# Covering a two-helix face of phenylalanyl-tRNA synthetase

We began with the surface that the binder covers. The target was a putative phenylalanyl-tRNA synthetase beta chain from Entamoeba histolytica, in a stretch that may be a single domain. The covered face had two helical parts joined by an exposed loop, and it mixed greasy patches with charges of both signs. Every structure and every outcome in this talk was calculated, none was measured, and whether any of these proteins really binds is unknown.

Target sequence: MPTISCDSKYLFKLIGKEFTEKEFDEVCFQYGIELDDVVEEEGKTIYKIEVGANRYDLLCVEGIAICLKTFLKMREFPKYTVKSV

Starting binder, 94 residues: PFFMIYMIRYMIDAVQNASDEEERYVMEEIHEMLEELEEEEEEFDFEEIAYLRVLIKMFQHGTENPGDIFKILRRLAYLLYLAENDGFNINEEN

This is the structural model for those sequences.
């Protein structure tokens, strides 16, 4: 299982939302990826995320972010239309 | 938004229509095109750059693993779905 090292600030900026470690771990679990570790490197918080090797779209931080952003949008927004006009 | 959706659709069409003999060539041409686009990253917004980098990584994998064309097509279709939902999701419906 590949493990992707993600700078948390960049990752959260790409997703468009900031997370605590606990919140992000829950999101990963719901989506089906694994937050393996959170480490501090040179003043940066790095999230180590394990993904499926056949998920070619998740093999970089940008891919993880795009997929999670869309997943979270679908989870948070109603699928039905509110009244327009 | 529309540029990345257009690019992904273009890539799906190119990969899907490649003959067995052309598959590696098409993967290499697309990968090279994507790298050239990344050199012009100032032309793209933050989200477009993210999609571009994902596509670069995917096609790099495709050139290193000949015969994975159906896996690449499936992931391109998924990325198209994501891009369409990110840029044109239901919160913009009337």
């Amino acid at each position: 299982m590949p493990t992707i090292s993600c700078d948390s600030k960049y990752l959260f900026k790409l997703i468009g939302k900031e997370f605590t470690e606990k919140e992000f771990d829950e999101v990963c679990f719901q989506y089906g990826i694994e937050l393996d570790d959170v480490v501090e490197e040179e003043g940066k918080t790095i999230y180590k995320i394990e993904v499926g090797a056949n998920r070619y779209d998740l093999l970089c931080v940008e891919g993880i972010a795009i997929c999670l952003k869309t997943f979270l949008k679908m989870r948070e927004f109603p699928k039905y239309t509110v009244k327009s006009v | 938004p529309f540029f990345m959706i257009y690019m992904i659709r273009y890539m799906i069409d190119a990969v899907q229509n490649a003959s067995d003999e052309e598959e590696r060539y098409v993967m290499e041409e697309i990968h090279e095109m994507l790298e050239e686009l990344e050199e012009e990253e100032e032309e793209f917004d933050f989200e477009e750059i993210a999609y571009l980098r994902v596509l670069i990584k995917m096609f790099q994998h495709g050139t290193e693993n000949p015969g994975d064309i159906f896996k690449i097509l499936r992931r391109l279709a998924y990325l198209l779905y994501l891009a369409e939902n990110d840029g044109f999701n239901i919160n913009e419906e009337n």

On the target, one helix offered Y10, K13 and L14. The loop offered N54, R55, Y56, D57, L59 and C60, and a second helix ran from E62 through I66, K69 and T70 to K73 and M74.

The binder met this face with its helices 3 and 4. On helix 3, F46 lay against Y10, K13 and L14, E47 paired with K69, and R53 formed a salt bridge with E62. M58 and H61 covered Y56. On helix 4, K71, I72, R75 and Y78 faced the loop, while L82 reached I66 and T70. This was our first working design.

## Design 1: R53L and R75M

Two arginines were replaced by uncharged side chains. Binder R53, on helix 3, hydrogen-bonded to target Y10 and held a salt bridge with E62. Binder R75, on helix 4, packed on Y56 and paired with D57, but sat near the like-charged R55.

The predicted interface of R53L with R75M was likely worse than that of the working design, which stayed in place. The model did not settle on a placement for the variant, so we had no new contacts to describe. Losing the positive charge opposite E62 may be part of the reason; the share of R75M stayed open.

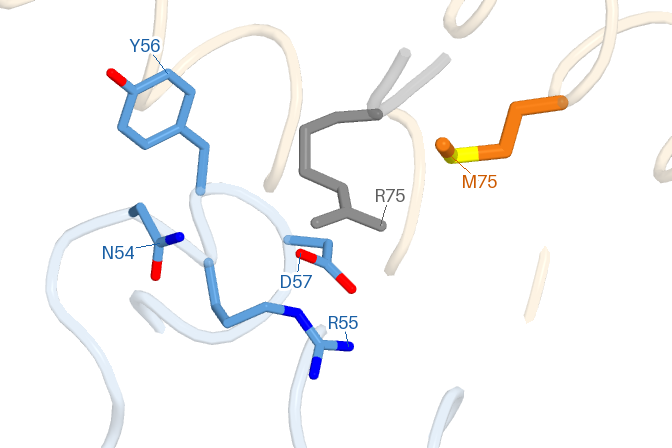
Close-up of R75M laid onto the earlier design's pose, with the old side chain gray, the new one orange, and target residues N54, R55, Y56 and D57 blue. Dashes in these pictures mark polar contacts in a single prediction; the discussion ignores those that don't recur across predictions.

## Design 2: E92N

This replacement was in the loop at the binder's C-terminal end. E92 made no lasting contact with the target.

In the E92N variant, recognition of the target was predicted to be equal to that of the working design, which we kept. N92 made no lasting contact either. A charge was removed, but apparently from a place where the target hardly felt it.

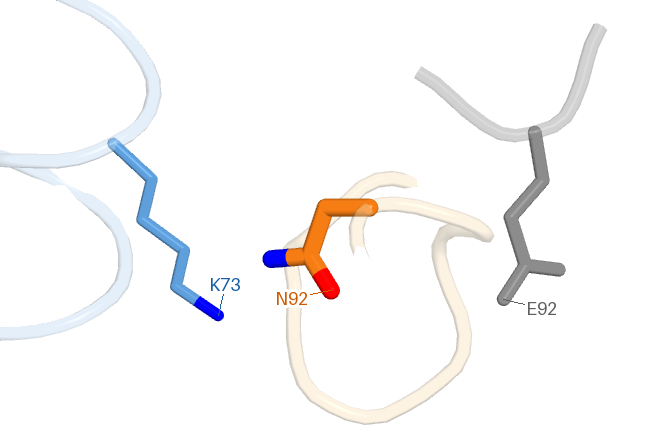
Close-up of E92N, with the old binder laid onto the new pose and target residue K73 shown.

## Design 3: N89D

Again the replacement was in the C-terminal loop. N89 touched target K73 only lightly.

With N89D, the binder may well bind the target just as before, by our prediction, and the working design stood. The light touch on K73 was gone. Aspartate brought a negative charge, yet no pairing with the lysine appeared, which may be why nothing was gained.

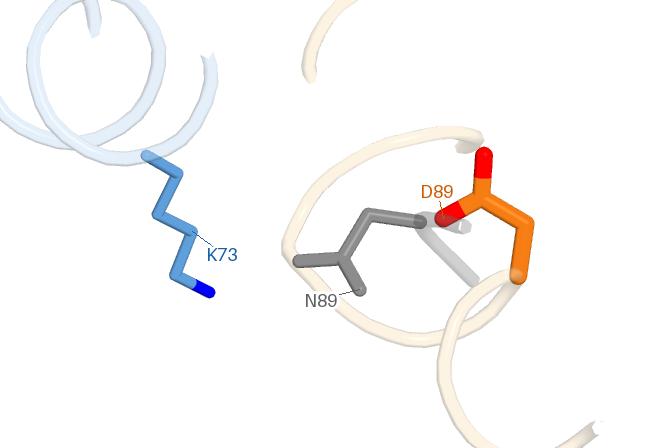
Close-up of N89D, with target residue K73 shown.

## Design 4: H61S and N94D

H61, on helix 3, packed on target Y56 and hydrogen-bonded to it. N94, at the very end of the chain, had no lasting contact.

The H61S and N94D pair was predicted to hurt binding, so it was not carried forward. The variant had no reliable placement on the target. Serine is small and has no ring, so it probably could not replace the histidine's cover over Y56, though the two replacements were never separated.

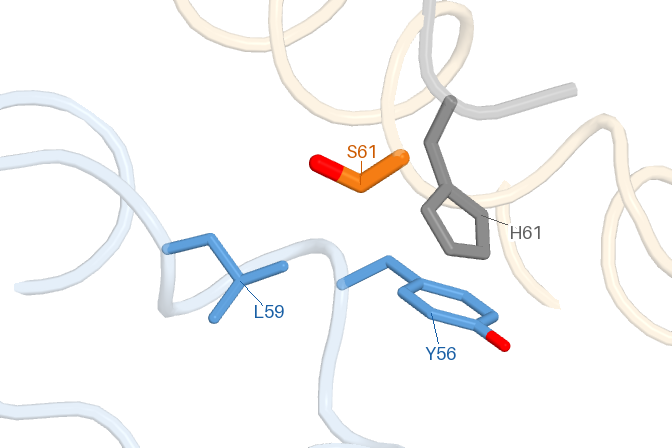
Close-up of H61S, with target residues Y56 and L59 shown.

## Design 5: A50K and Y51W

These neighbors sat on helix 3. A50 packed on target E62 and I66, and Y51 packed on I66. Both replacements were larger than the residues they replaced.

Our calculations indicated that A50K with Y51W disfavored complex formation with the target, and we kept the working design. No dependable pose came out, so the fate of either side chain is unknown. Crowding is a plausible reason, since lysine is far bulkier than alanine.

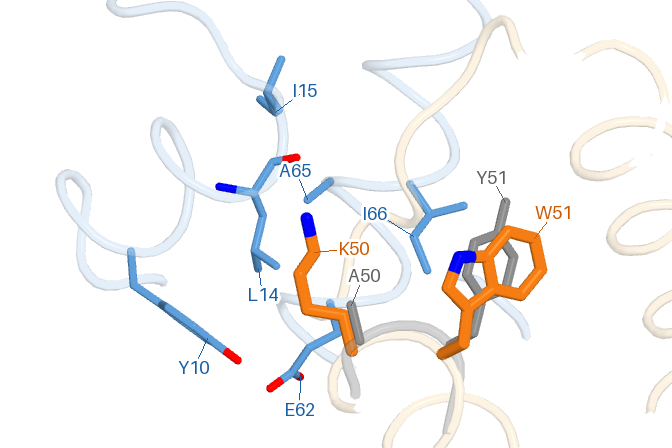
Close-up of A50K and Y51W laid onto the earlier design's pose, with target residues Y10, L14, I15, E62, A65 and I66 shown.

## Design 6: V54T and N91A

V54, on helix 3, packed on target E62 and G63. N91, in the C-terminal loop, had no lasting contact.

The predicted interface for V54T with N91A was likely worse than that of the working design, which remained our base. The variant's position on the target was uncertain. Threonine is close to valine in size but carries a hydroxyl, and that added polarity may have been unwelcome where valine had packed.

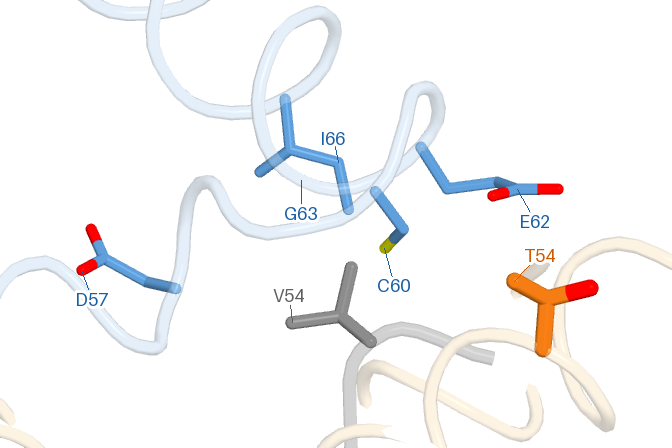
Close-up of V54T laid onto the earlier design's pose, with target residues D57, C60, E62, G63 and I66 shown.

## Design 7: E93Y and N94L

The last two residues of the binder were replaced together, a charged one by an aromatic and a polar one by a greasy one. Neither E93 nor N94 had held the target.

In the E93Y and N94L variant, recognition of the target was predicted to be poorer than in the working design, so the pair was dropped. The model could not place the complex with confidence. The earlier contacts do not explain the result, because neither old residue had any to lose.

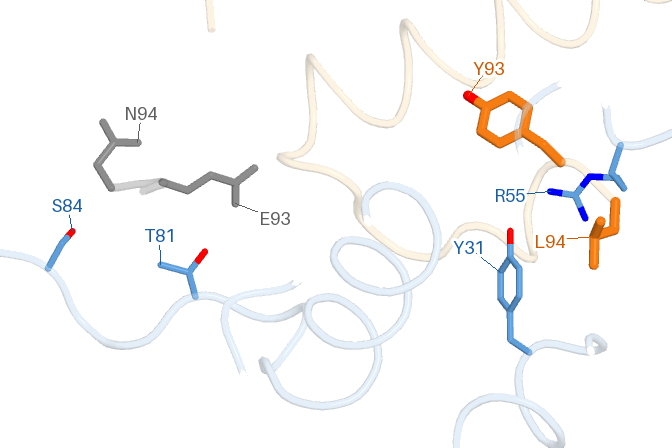
Close-up of N94L and E93Y laid onto the earlier design's pose, with target residues Y31, R55, T81 and S84 shown.

## Design 8: F46Y and Y51A

F46, near the start of helix 3, packed on target Y10, K13 and L14. Tyrosine kept its ring and added a hydroxyl. Y51 packed on I66, and alanine removed its ring altogether.

With F46Y and Y51A, the binder may well bind the target less avidly, by our prediction, and the working design was unchanged. There was no trustworthy placement to read. The lost bulk beside I66 is a likely contributor, but F46Y came along with it and may share the blame.

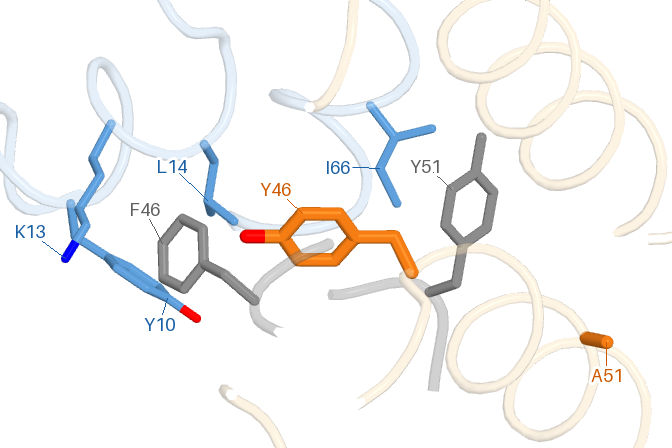
Close-up of F46Y and Y51A laid onto the earlier design's pose, with target residues Y10, K13, L14 and I66 shown.

## Design 9: Y51V and R53Y

Both replacements were on helix 3. Y51 packed on target I66, while R53 hydrogen-bonded to Y10 and formed a salt bridge with E62.

The Y51V and R53Y change was predicted to hurt binding, so neither replacement was kept. Here too the calculated pose was unreliable. Tyrosine at 53 has no positive charge to set against E62, which may account for some of the loss, as it may have for leucine there.

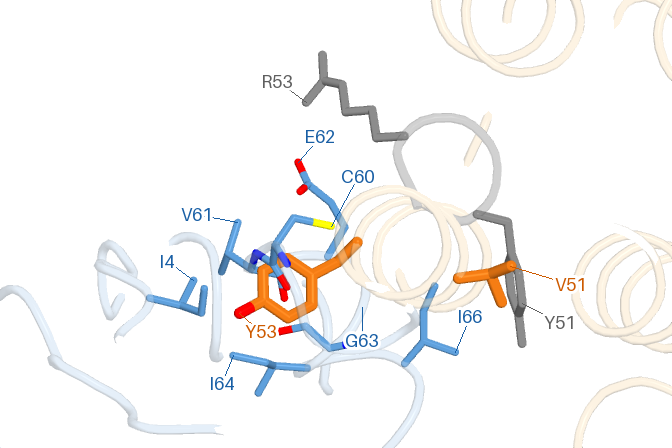
Close-up of R53Y and Y51V laid onto the earlier design's pose, with target residues I4, L58, C60, V61, E62, G63, I64 and I66 shown.

## Design 10: R75S and N85Q

Both residues were on helix 4. R75 packed on target Y56 and D57 and paired with D57, with the like charge of R55 close by. N85 touched K73 lightly.

Our calculations indicated that R75S with N85Q strongly favored complex formation with the target, far beyond the working design. The pair was carried forward. S75 now only brushed Y56 and D57, and Q85 had no lasting contact. Relief from the like charge of R55 may have outweighed the lost salt bridge, although the share of N85Q is unknown.

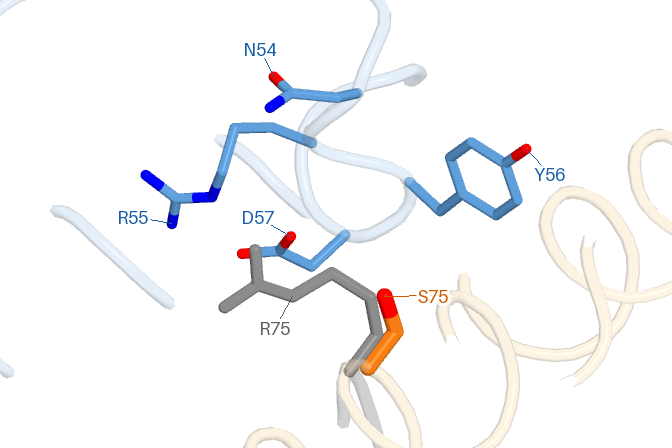
Close-up of R75S, with target residues N54, R55, Y56 and D57 shown.

## Design 11: Y78R

One turn along helix 4 from S75, Y78 packed on target D57. The single replacement exchanged its aromatic ring for a long, positively charged side chain.

The predicted interface for Y78R was likely better than that of the working design, and R78 was carried forward. It formed a salt bridge with D57 and packed on R55, despite the like charge there. The new attraction to D57 probably more than paid for that closeness.

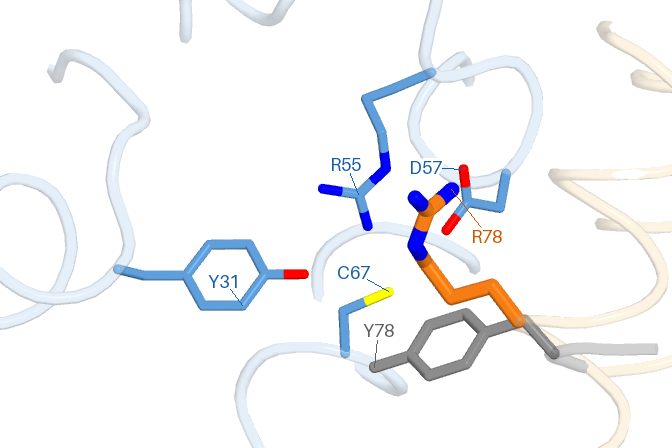
Close-up of Y78R, with target residues Y31, R55, D57 and C67 shown.

## Design 12: E47D

E47, on helix 3, held a salt bridge with target K69. Aspartate kept the negative charge on a shorter side chain.

In the E47D variant, recognition of the target was predicted to be equal to that of the working design, so E47 stayed. D47 touched K69 only lightly, and the salt bridge was gone. The shorter reach probably explains the lost contact, which seems to have carried little weight here.

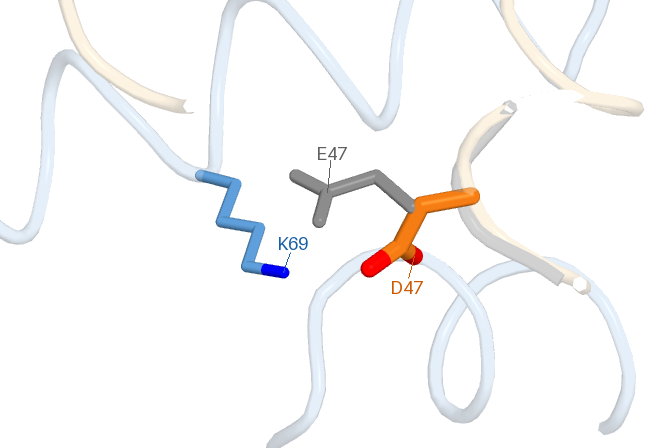
Close-up of E47D, with target residue K69 shown.

## Design 13: V54A, K57R and K71R

V54, on helix 3, now packed on target D57, C60, E62 and G63. K57, on the same helix, packed on L59 and C60, and K71, on helix 4, packed on Y56. The valine was trimmed, and both lysines became arginines.

With V54A, K57R and K71R, the binder may well bind the target more avidly, by our prediction. All three were carried forward. A54 made only light contacts, R57 kept its old ones, and R71 packed on N54 as well as Y56. The binder's unchanged L79 now packed on D57. Arginine's larger head group may have helped at the loop, but no single replacement can take the credit.

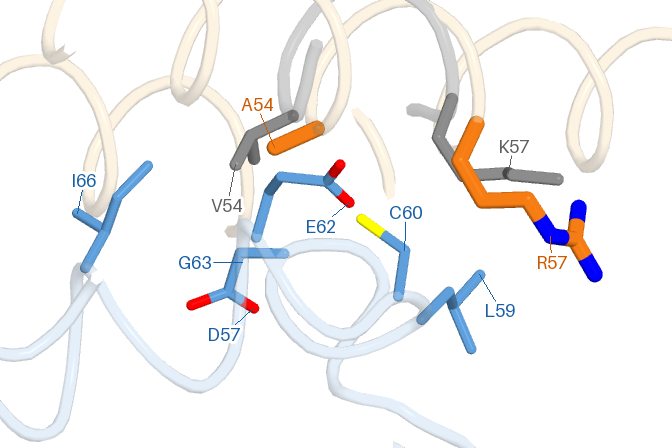
Close-up of V54A and K57R, with target residues D57, L59, C60, E62, G63 and I66 shown.

## Design 14: F46M

This was a single replacement at F46, which packed on target K13 and L14 in the current working design. Methionine is flexible and greasy but has no ring.

The F46M change was predicted to hurt binding badly, and F46 was retained. The model found no settled arrangement. Loss of the aromatic surface over K13 and L14 is a possible reason in this setting.

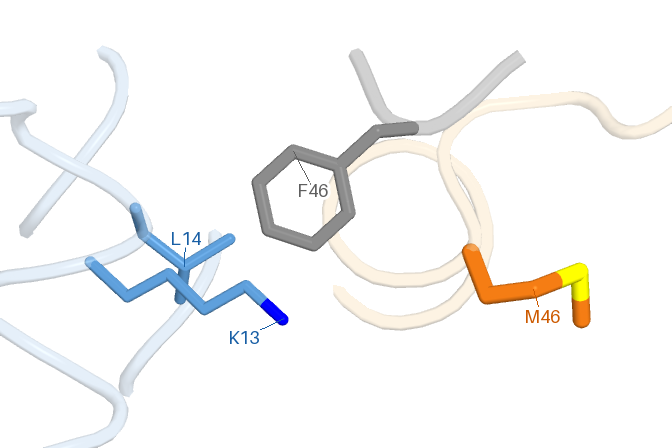
Close-up of F46M laid onto the earlier design's pose, with target residues K13 and L14 shown.

## Design 15: F46W and A50H

F46 packed on target K13 and L14, and A50, one turn further along helix 3, packed on E62 and I66. Both replacements added size.

Our calculations indicated that F46W with A50H strongly disfavored complex formation with the target, and the working design stood. No firm pose was available. Crowding may again be to blame, above all at the small A50, but the pair was not taken apart.

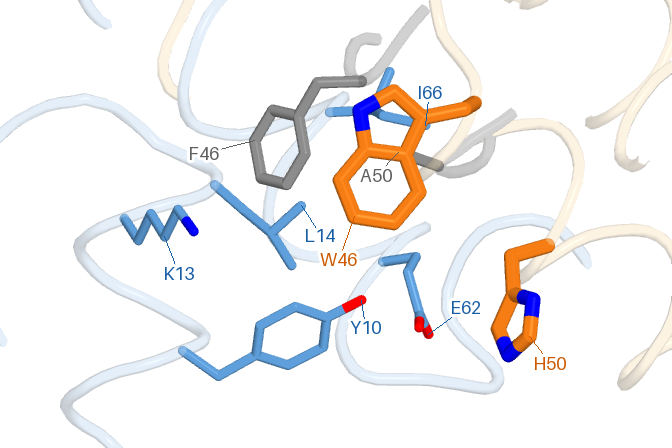
Close-up of F46W and A50H laid onto the earlier design's pose, with target residues Y10, K13, L14, E62 and I66 shown.

## Design 16: R53L and I72H

R53, on helix 3, still hydrogen-bonded to target Y10 and paired with E62. I72, on helix 4, packed on Y56.

The predicted interface for R53L with I72H was likely much worse than that of the working design, so both old residues stayed. The complex had no clear placement. Leucine again left E62 without its charged partner, a likely contributor, while the effect of the more polar histidine could not be separated.

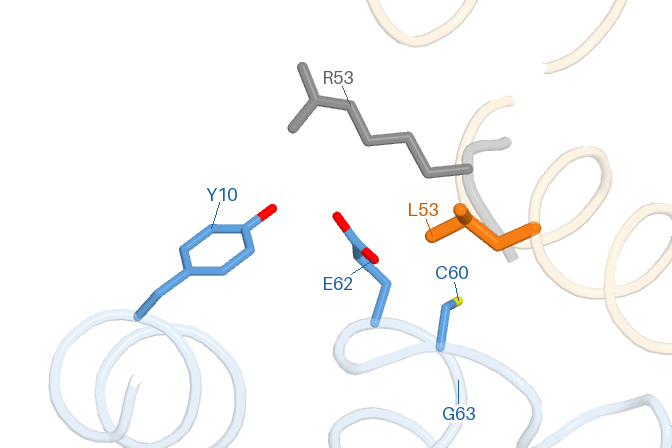
Close-up of R53L laid onto the earlier design's pose, with target residues Y10, C60, E62 and G63 shown.

## Design 17: I72M and L82A

Both replacements were on helix 4. I72 packed on target Y56, and L82 packed on I66, C67 and T70.

In the I72M and L82A variant, recognition of the target was predicted to be improved over the working design, and both were carried forward. M72 still packed on Y56, while A82 touched I66 and T70 only lightly. Elsewhere on the binder, A54 packed on E62, Y81 packed on T70, and S75 hydrogen-bonded to D57, though R78 lost its salt bridge with D57. The smaller alanine may have let the helices settle closer, but the pair leaves that unproven.

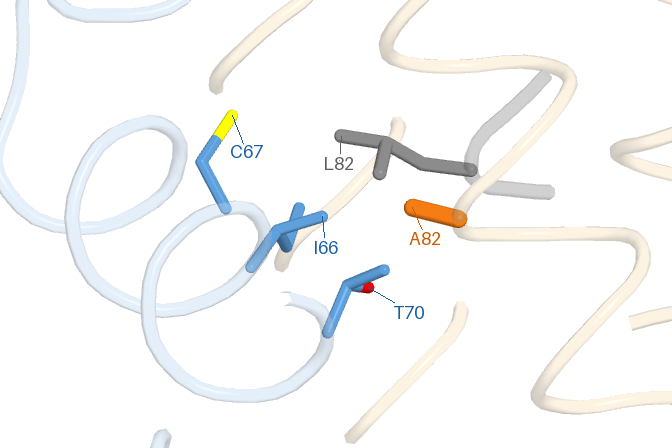
Close-up of L82A, with target residues I66, C67 and T70 shown.

## Design 18: E47D and E92N

E47 held its salt bridge with target K69, and E92 had no lasting contact. Each replacement had been tried alone, on earlier working designs.

With E47D and E92N together, the binder may well bind the target far less avidly, by our prediction, and we kept the working design. The pose was unresolved. Contacts do not explain so large a drop, given that each replacement had looked neutral alone.

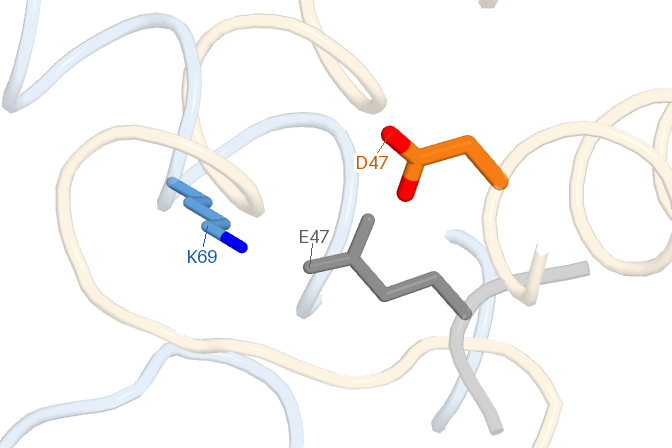
Close-up of E47D laid onto the earlier design's pose, with target residue K69 shown.

## Design 19: M7L, E40R and F46M

M7, on helix 1, and E40, on helix 2, had no lasting contact with the target. F46 packed on target Y10, K13 and L14.

The M7L, E40R and F46M change was predicted to be neutral for binding, so the working design remained. L7 and R40 stayed clear of the target, and M46 packed on K13 and L14 but not Y10. Methionine's greasy surface may have sufficed here, or its companions may have compensated.

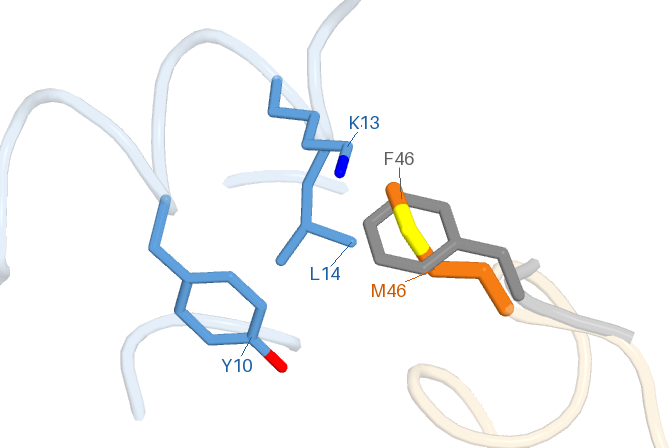
Close-up of F46M, with target residues Y10, K13 and L14 shown.

## The final sequence

The overall best was the working design set by I72M and L82A, predicted to be far better than the start. It also carried V54A, K57R, K71R, R75S, Y78R and N85Q.

Final binder: PFFMIYMIRYMIDAVQNASDEEERYVMEEIHEMLEELEEEEEEFDFEEIAYLRALIRMFQHGTENPGDIFRMLRSLARLLYAAEQDGFNINEEN

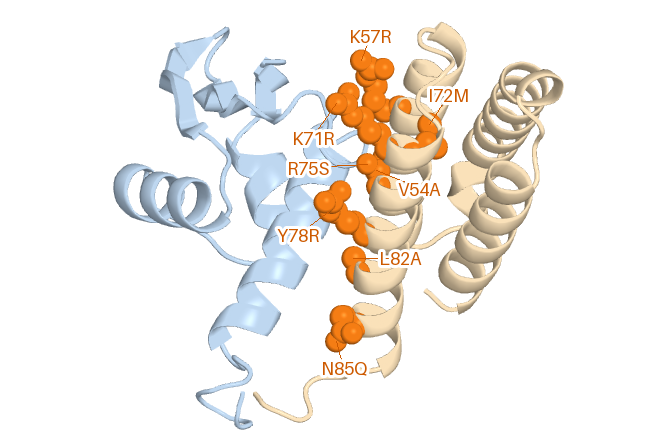
The whole final complex, with the target pale blue, the binder pale orange, and the side chains that differ from the start shown as orange spheres.

## What this target wants from a binder

The predictions favored a helix 3 that kept its original anchors. R53 faced target E62 and Y10, and each loss of its positive charge came with a worse prediction, though always beside a second replacement. Y51 packed on I66, and larger and smaller substitutes alike fared worse, also in pairs. A50 was best left small. At 54, alanine was accepted in a favorable trio, whereas threonine appeared in an unfavorable pair.

Position 46 wanted a greasy side chain against K13 and L14. Phenylalanine was the safest choice, since methionine alone was predicted to be far worse and was neutral only in company. An acid at 47 suited K69; glutamate was safer than aspartate, whose outcome depended on its setting.

Around the loop, the predictions favored cover over Y56, from H61, M72 and R71, and a careful balance of charge near R55 and D57. A small polar residue at 75 with arginine at 78 did well, while a second arginine at 75 risked crowding R55 with like charge. Alanine at 82 was acceptable alongside M72.

The C-terminal tail made little contact, and single changes at 89 and 92 were neutral. It was still not free ground, because replacing 93 and 94 together was predicted to hurt. The things to avoid were bulk at 50, loss of charge at 53, and loss of the ring at 61, with the last still resting on one paired trial.